Reading a nanobody interface on a universal stress protein, one mutation at a time

The surface in question is a mixed one. Two helices supply most of it, offering small greasy patches between charged and polar side chains, and the edge of a neighbouring strand adds exposed backbone. A binder here has to satisfy charge, polarity and greasy contact side by side. The target is a universal stress protein from Nitrospirota, and the binder is a nanobody, which reaches it through three loops: CDR1, CDR2 and CDR3. Residues are numbered sequentially along each chain shown.

Target sequence: MKINTILVPTDFSELSNEAVDYAFSMAKRIGAKMVFMHTLEWPDHPDEMTPMADEGYAFMKDRGNAMLHDLVEQAEKEGLEASALLADGVPFVEIIQGARKHNADLIIMGTHGRTGFSHVMMGSQAEKVVRQAPCPVLTIKSPQHVFTPA

Starting nanobody: QVQLQESGGGLVQAGGSLRLSCAASERNFKYLTLGWFRQGPGKEREFAAAIGSSAGKTYYADSVKGRFTISRDNDKNTVYLQMNSLKPDDTAVYYCAASQIINLPNVDEPEEYDYWGQGTQVTVSS

Modelled complex:
């Protein structure tokens, strides 16, 4: 199996940052390019968008783009090829669609996102990606994220 | 949603110059990859030039290298195409395009661009 493109979903949490670090190391070792991805989740809106909600969305979009741009710049400084995509929607849906669009050969992601609970082995979004992805998924577990039965 | 509006087209004699502008309605303009494509009479749409979001990296079709210069002004949300030494073969409708992908690798493929302007006519007379 040749791995040319690695999709790297991130929500910029500590756990996803460990997955990003792992992806950097792997991309460097095997000569693969990376596609970083972040998904903006929207709150439910009324039938029409207010000016305040419109400004909040633009702010979050700007922050997401800025953080993704920083990852691309970091990759370029290390001599790696990278691009990035900010998506809107449900994270696992957008991750699967992004993997198809970019012909990803591998997805590297954390086991949990920002809202994941430490007492479960895998967050709901990661579980859905593992089940439905069009390519292999490598999940990165934090050394401090240990399942402990009561 | 990104809206793009081209301007600056017109009639020019061969050897002349023309500057196209494309204004964008996007607050996140600086993260967009921006491109210019053109479609001449009876021809398929073809890539002319692109400028990336990172470091302002520029790309040109072989047919326009050395004659066309793409640039962007992120404060004005505008991308420009300076066209010098124009030839009759440069006659076309010129389209501005934008992609949400940061550091887009396939800048010359129209399907990689999410948003398109209406086009502006450039006519180069001999």
């Amino acid at each position: 199996m040749k791995i040319n493109t690695i999709l790297v979903p991130t929500d910029f949490s500590e756990l996803s940052n460990e997955a990003v670090d792992y992806a950097f190391s792997m991309a460097k070792r095997i000569g693969a390019k990376m596609v970083f991805m972040h998904t903006l989740e929207w709150p439910d809106h009324p039938d029409e968008m207010t000016p305040m909600a419109d400004e909040g969305y633009a702010f979050m979009k700007d922050r997401g783009n800025a953080m993704l741009h920083d990852l691309v710049e970091q990759a370029e400084k290390e001599g790696l090829e990278a691009s990035a995509l900010l998506a809107d929607g449900v994270p696992f849906v957008e991750i699967i669609q992004g993997a198809r669009k970019h012909n990803a050969d591998l997805i590297i992601m954390g086991t949990h996102g920002r809202t994941g609970f430490s007492h479960v082995m895998m967050g709901s979004q990661a579980e859905k990606v593992v089940r439905q992805a069009p390519c292999p998924v490598l999940t990165i577990k934090s050394p401090q994220h240990v399942f402990t039965p009561a | 949603q990104v809206q793009l509006q081209e301007s600056g087209g017109g009639l020019v004699q061969a050897g002349g110059s023309l500057r196209l502008s494309c204004a964008a309605s996007e607050r996140n303009f600086k993260y967009l990859t921006l491109g210019w494509f053109r479609q001449g009479p009876g021809k398929e749409r073809e890539f002319a030039a692109a400028i990336g979001s990172s470091a302002g990296k520029t790309y040109y079709a072989d047919s326009v290298k050395g004659r066309f210069t793409i640039s962007r002004d992120n404060d004005k949300n505008t991308v420009y195409l300076q066209m010098n030494s124009l030839k009759p073969d440069d006659t076309a409708v010129y389209y501005c395009a934008a992609s949400q992908i940061i550091n887009l690798p396939n800048v010359d493929e129209p399907e990689e661009y999410d948003y398109w302007g209406q086009g502006t006519q450039v006519t180069v007379s001999s």

On the target, K61, D62, N65, A66, H69, V72 and E76 lie on one helical stretch, A82, S83 and A84 belong to a strand, and K101 and H102 sit on another helix. The starting nanobody meets them mainly with CDR1 and CDR3. In CDR1, E26 pairs with K61, R27 with E55, N28 bonds to the backbone of D62, and Y31 rests on N65, A66 and H69. In CDR2, S54 bonds to E76. In CDR3, I101 touches H102, I102 fills a greasy spot by L68, H69, V72 and A84, and N103 bonds to E76 and to the backbone of A82. This design is the first baseline.

All structures and effects here are computed by a structure prediction model, not measured, and real binding may differ.

1. What happens when two polar swaps arrive together, Y31->H in CDR1 and N103->S in CDR3? The pair is predicted to be strongly damaging, and the baseline stays. Y31 had been lying against N65, A66 and H69, while N103 bonded to E76 and the backbone of A82. The model finds no dependable placement for the variant, so its new contacts cannot be read. Both replacements are smaller, which may leave gaps, but this round cannot say which one matters more.

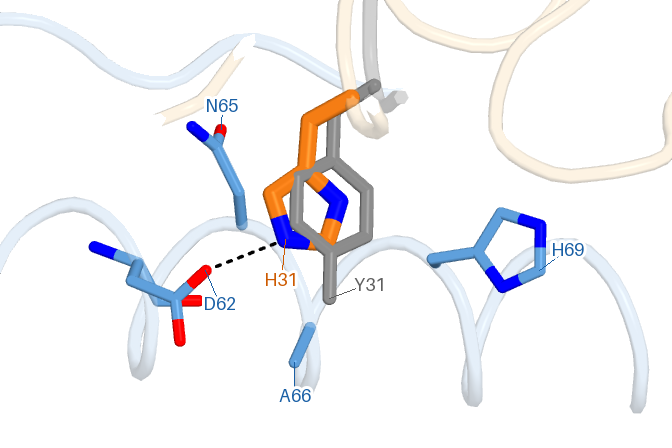
Y31->H near D62, N65, A66 and H69 of the target, with the old side chain gray, the new one orange and the target's residues blue. Throughout, dashed lines are the polar contacts of just the one model drawn; the discussion ignores those that don't recur across predictions.

2. And if only the CDR1 tyrosine changes, Y31->Q? Predicted affinity decreases sharply, and the mutation is not kept. Glutamine is polar and has no aromatic ring, so it is probably a poor substitute for a tyrosine spread over N65, A66 and H69. Again the variant's own position is too uncertain to describe.

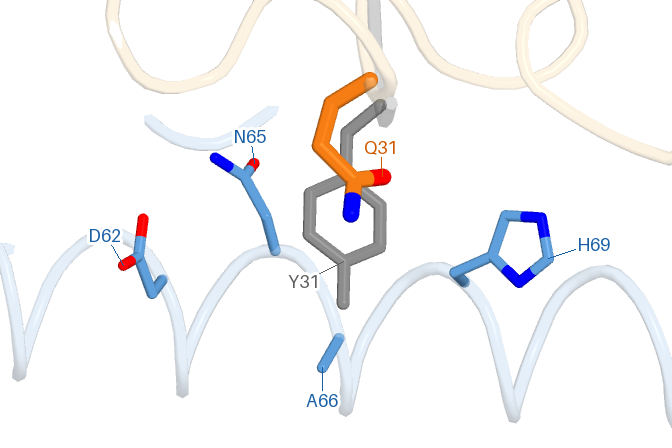
Y31->Q beside target residues D62, N65, A66 and H69.

3. Near the end of CDR3, how does a large aromatic do in place of an acid, E112->W? It is predicted to be advantageous, and W112 joins the baseline. E112 had no lasting partner on the target, whereas W112 lies against K101 and H102. The likely gain is the broad aromatic surface now covering those two side chains. It comes despite a loss elsewhere, since the salt bridge from E26 to K61 disappears.

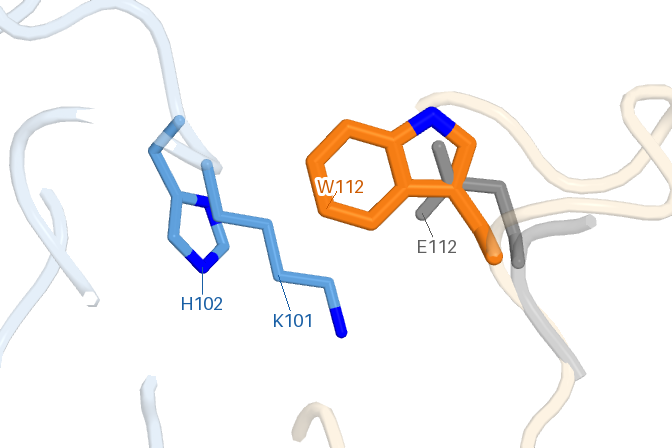
E112->W beside target residues K101 and H102.

4. With W112 in place, what does a long positive side chain do in CDR3, N103->R? The mutation is predicted to be damaging, so N103 remains. R103 does form a salt bridge with E76 and touches V72 and S83, and E26 pairs with K61 again. But the bond from N103 to the backbone of A82 is gone, as is the one from S54 to E76. One inference is that the added charge does not repay those lost polar bonds.

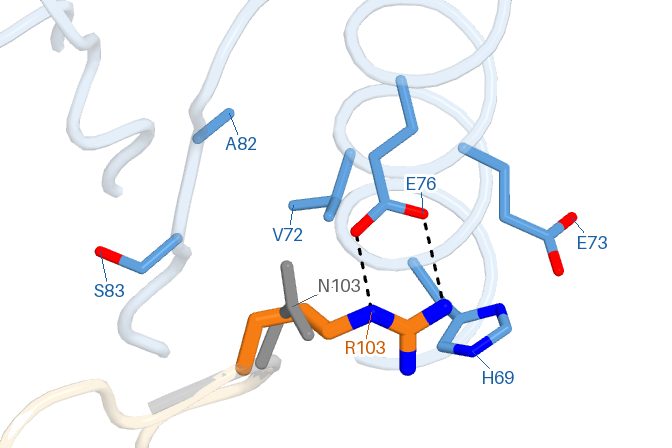
N103->R among target residues H69, V72, E73, E76, A82 and S83.

5. Leucine and isoleucine are both greasy and equal in size. Are they interchangeable in CDR3, as I101->L + I102->L? The pair is predicted to be strongly damaging and is set aside. I101 had touched H102, and I102 had filled the spot by L68, H69, V72 and A84 while its backbone bonded to that of A84. The variant has no trustworthy pose, so the contacts do not explain the drop. Greasiness alone, at least, seems not to be enough.

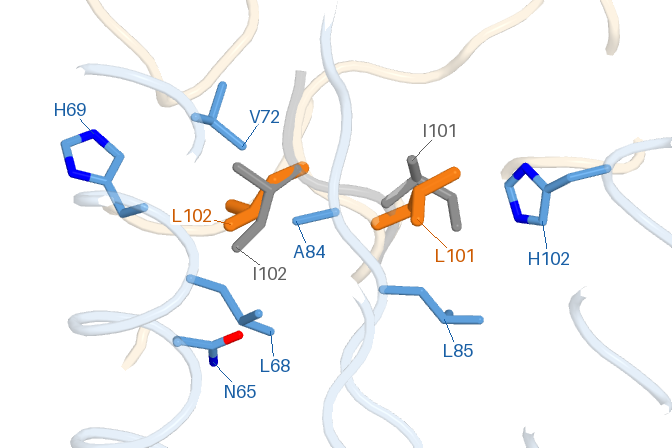
I101->L and I102->L near target residues L68, H69, V72, A84 and H102.

6. Now one mutation in CDR1 and one in CDR3: Y31->L + W112->N. What becomes of the design? Predicted affinity decreases greatly, and the baseline keeps both aromatics. L31 still reaches N65 and H69 but not A66, while N112 has no steady partner where W112 had covered K101 and H102. New polar contacts from R27 and N28 to D62 do not compensate. Losing aromatic surface in two places is a reasonable explanation, though the two losses are not separated here.

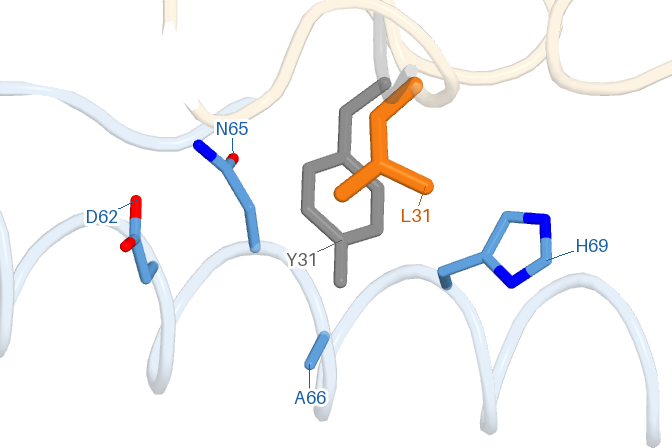
Y31->L near target residues D62, N65, A66 and H69.

7. Could CDR3 use a bigger, aromatic side chain at its start, I101->F? This is predicted to be damaging, and I101 stays. F101 actually touches more of the target, adding A84 and L85 to H102. At the same time N103 loses its bond to the backbone of A82. Perhaps the bulky ring disturbs its neighbour, so that greasy contact is bought with a polar bond.

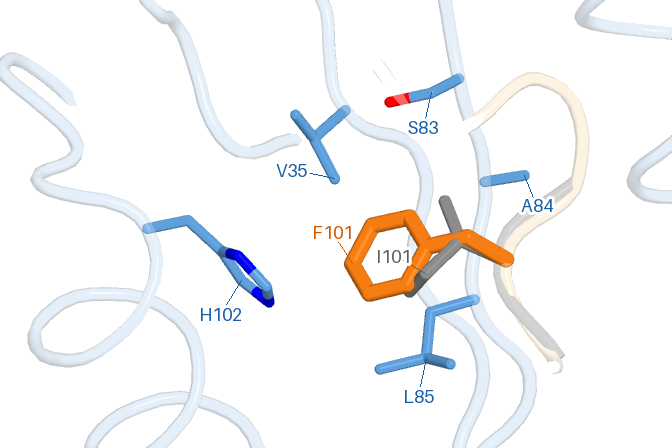
I101->F among target residues V35, S83, A84, L85 and H102.

8. What does the leucine in CDR1 do by itself, Y31->L with W112 left alone? It is predicted to be damaging, though less severely than the pair in round 6, and Y31 is retained. L31 makes the same reduced contact with N65 and H69, and R27 and N28 again turn to D62. Leucine is greasy but smaller and not aromatic, which may be why it falls short. The gap between the two rounds suggests that W112 carries weight of its own.

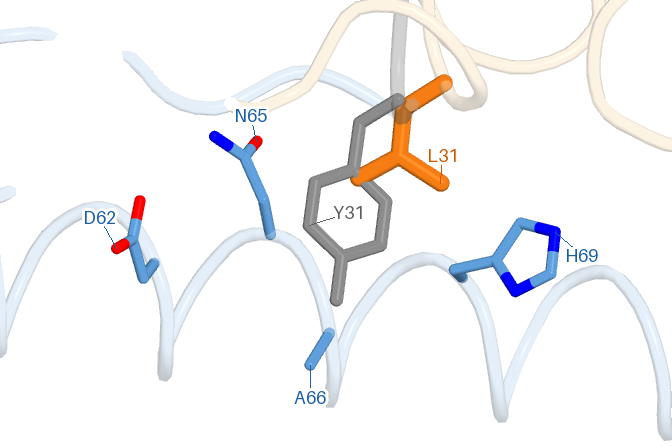
Y31->L, as a single mutation, beside target residues D62, N65, A66 and H69.

9. How does the baseline take E26->F in CDR1 together with I102->P in CDR3? Badly: the pair is predicted to be strongly damaging and is not adopted. In the current baseline E26 makes only slight contact with K61, while I102 has both its greasy contacts and its backbone bond to A84. Proline is a poor fit where backbone bonding matters, so it is a plausible culprit. Still, the variant's pose is unreliable and the mutations were not tried apart.

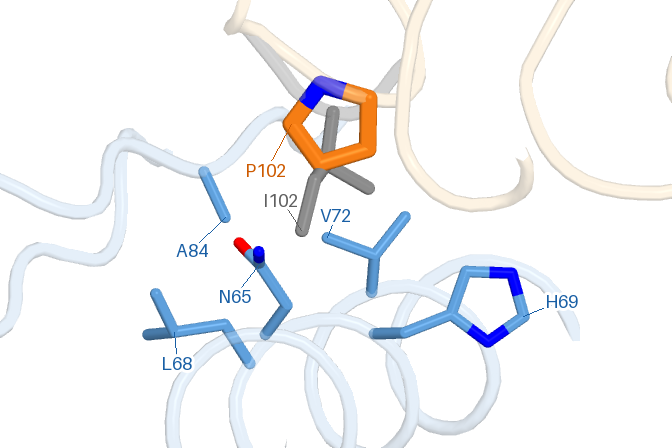
I102->P laid onto the earlier design's pose, near target residues N65, L68, H69, V72 and A84.

10. At N103, would a greasy side chain of similar size serve, N103->L? It is predicted to be strongly damaging, and asparagine stays. N103 bonds to E76 and to the backbone of A82, and leucine's side chain can form no hydrogen bonds. That lost polarity is the simplest inference, although the model gives no confident view of where L103 would go.

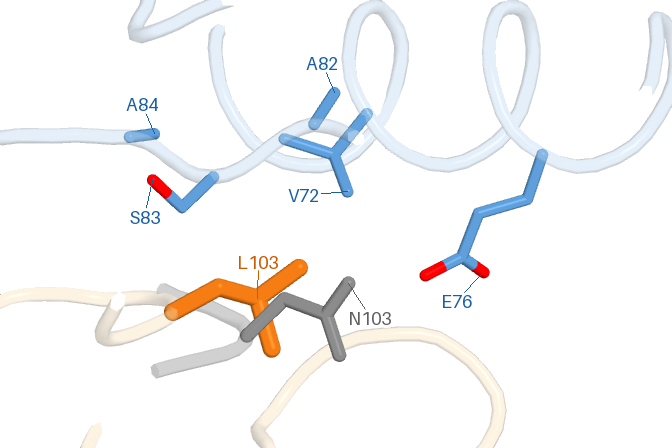
N103->L beside target residues V72, E76, A82, S83 and A84.

11. What if CDR1 loses a side chain while CDR2 gains a little bulk, Y31->G + S54->T? The combination is predicted to be damaging, so neither mutation is carried forward. T54 keeps the bond to E76 and adds contact with H69, V72 and E73. G31, though, has almost nothing left to offer H69, and N103 loses its bond to the backbone of A82. The missing tyrosine surface may outweigh the threonine's gains, but T54 is never tested alone.

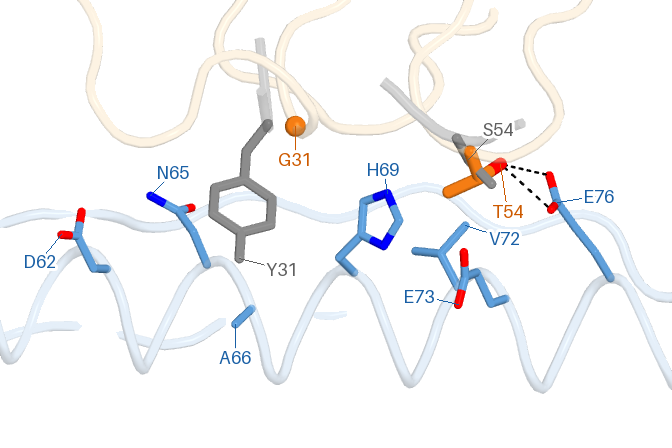
Y31->G and S54->T near target residues N65, A66, H69, V72, E73 and E76.

12. CDR1 lies near both an acid and a lysine of the target. How does a positive charge fare there, N28->R? It is predicted to be damaging, and N28 remains. R28 forms a salt bridge with D62, and R27 gains one too, yet R28 also sits close to the like-charged K61 and gives up the bond N28 made to N65. Repulsion from K61 may offset the new attraction. The contacts alone do not settle it.

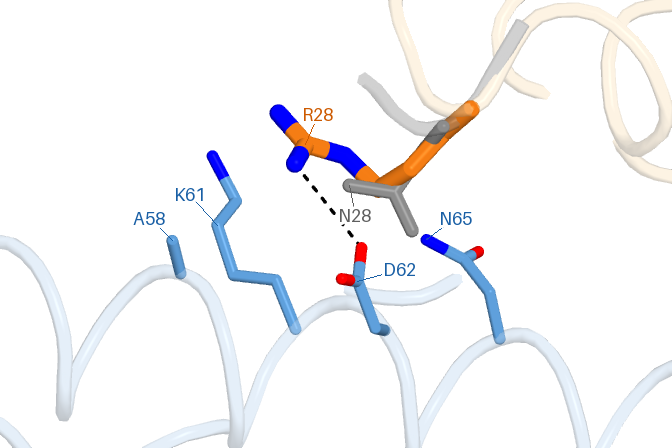
N28->R among target residues A58, K61, D62 and N65.

13. Try the opposite charge in CDR1, joined with the aromatic already seen in CDR3: N28->D + I101->F. Does the balance change? The pair is predicted to be damaging, and the baseline holds. D28 loses the bond to N65 and lies near D62, another acid. F101 touches L85 and H102, and N103 again loses its bond to the backbone of A82, just as it did with F101 alone. That repeat hints at a cost from the phenylalanine, but D28's share stays unknown.

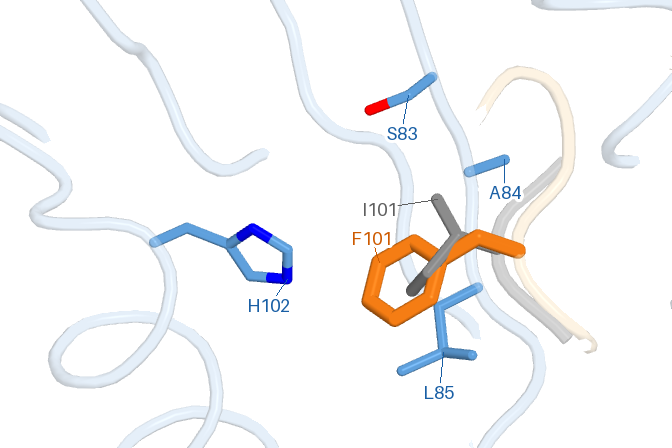
I101->F, made together with N28->D, near target residues S83, A84, L85 and H102.

14. Keep the same CDR1 mutation but put an acid in CDR3: N28->D + I101->E. What now? The pair is predicted to be advantageous, and both mutations enter the baseline. E101 bonds to S83 and H102, where I101 had only touched H102. E26 recovers its salt bridge with K61, even though D28 is still near D62. A polar, charged side chain probably suits S83 and H102 better than a greasy one. With D28 present in both rounds, glutamate fares better than phenylalanine, but D28's own effect is not isolated.

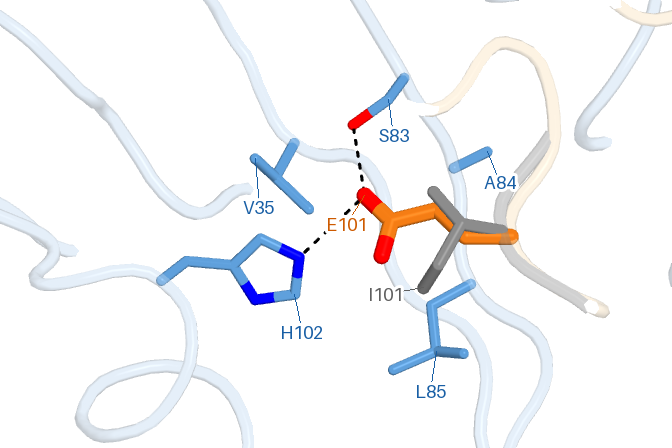
I101->E beside target residues V35, S83, A84, L85 and H102.

15. In this new baseline, how does histidine alone do in CDR1, Y31->H? It is predicted to be damaging, and Y31 stays. H31 keeps contact with N65 but not with A66 or H69. The salt bridge from R27 to E55 goes as well, along with contact between S54 and H69. Histidine is aromatic but smaller than tyrosine, so reach may be what is missing.

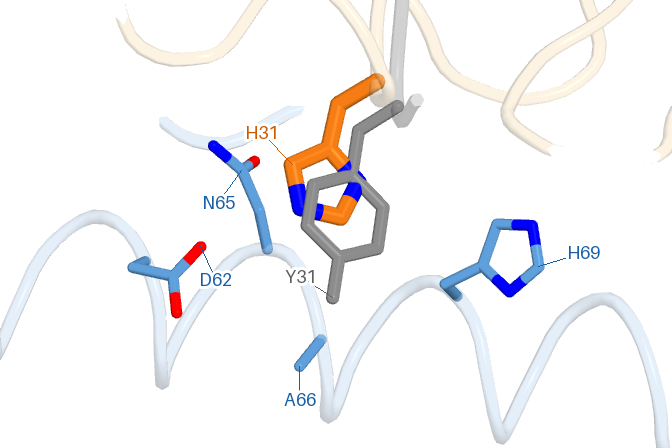
Y31->H in the updated baseline, near target residues D62, N65, A66 and H69.

16. Does the acid at the start of CDR1 need to be there, or will a small polar residue do, E26->S? The mutation is predicted to be tolerated, with affinity essentially unchanged, and the baseline keeps E26. S26 has no steady partner, but D28 takes over the salt bridge with K61. One nearby acid seems able to stand in for the other.

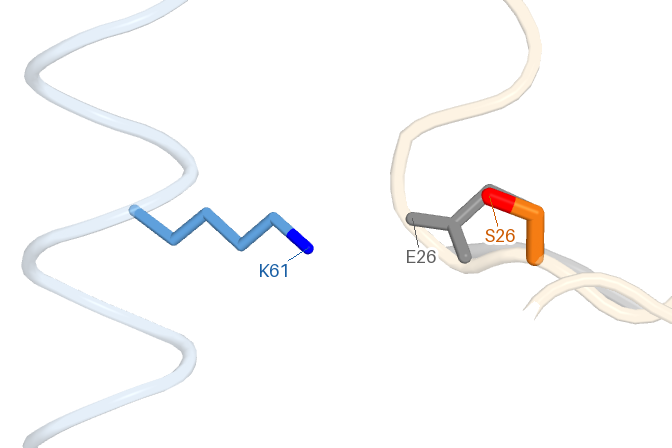
E26->S beside target residue K61.

17. Finally, two positions with little or no contact: G52->R in CDR2 and P105->M in CDR3. What do longer side chains do there? Together they are predicted to be advantageous, and both are carried forward. R52 forms a salt bridge with E81, and M105 lies against K33, E81 and S83, where P105 had only grazed K33 and S83. Opposite charge and added greasy reach both make sense, but their shares cannot be separated. Small contacts from S54 to H69 and from I102 to V72 are lost along the way.

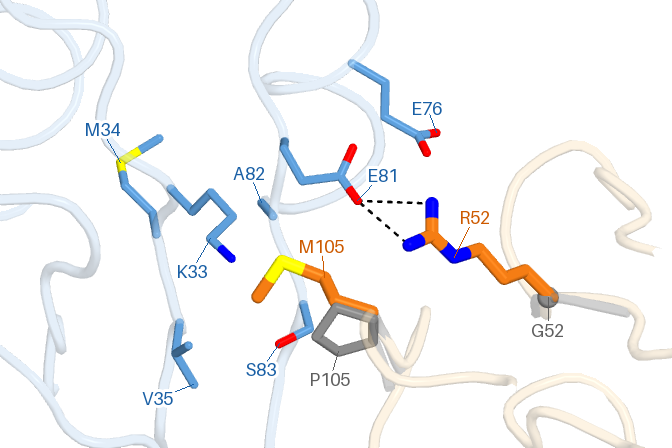
G52->R and P105->M near target residues K33, E76, E81, A82 and S83.

The last baseline is the overall best, and its predicted affinity is far above that of the start. It carries N28->D, G52->R, I101->E, P105->M and E112->W.

Final nanobody: QVQLQESGGGLVQAGGSLRLSCAASERDFKYLTLGWFRQGPGKEREFAAAIRSSAGKTYYADSVKGRFTISRDNDKNTVYLQMNSLKPDDTAVYYCAASQEINLMNVDEPEWYDYWGQGTQVTVSS

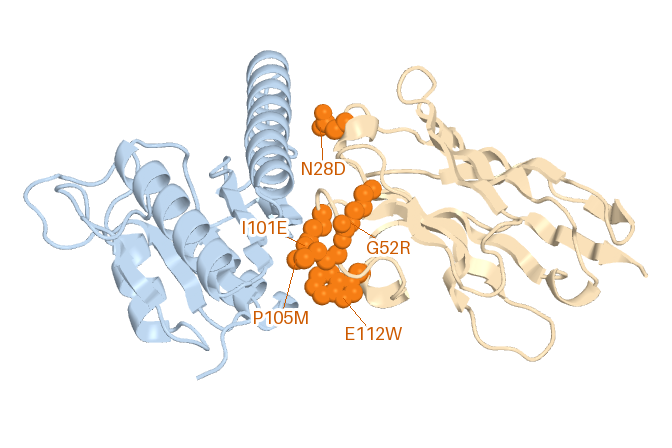
The whole final complex, with the target pale blue, the binder pale orange and the side chains that differ from the start shown as orange spheres.

What does this target want from a binder? The predictions favor a broad aromatic at position 31, against N65, A66 and H69: histidine, glutamine and leucine each rank lower alone, and glycine does so in a pair. They favor asparagine at 103, whose side chain bonds to both E76 and the backbone of A82; arginine and leucine both rank lower, and serine was tried only alongside H31. At 102, isoleucine is the safe choice by A84, though its replacements came only in pairs.

At 101, near S83 and H102, glutamate is favored over phenylalanine, with the caution that it arrived with D28. At 112, tryptophan suits K101 and H102. Around K61 an acid is useful, and either E26 or D28 can supply it, whereas arginine at 28 is disfavored. Arginine at 52, facing E81, and methionine at 105, near K33 and S83, are favored as a pair.

What is best avoided is trimming Y31, making N103 greasy, or crowding position 101 with an aromatic ring. More contact is not always better: several mutations gain new partners and still rank lower, often as a polar bond elsewhere is lost.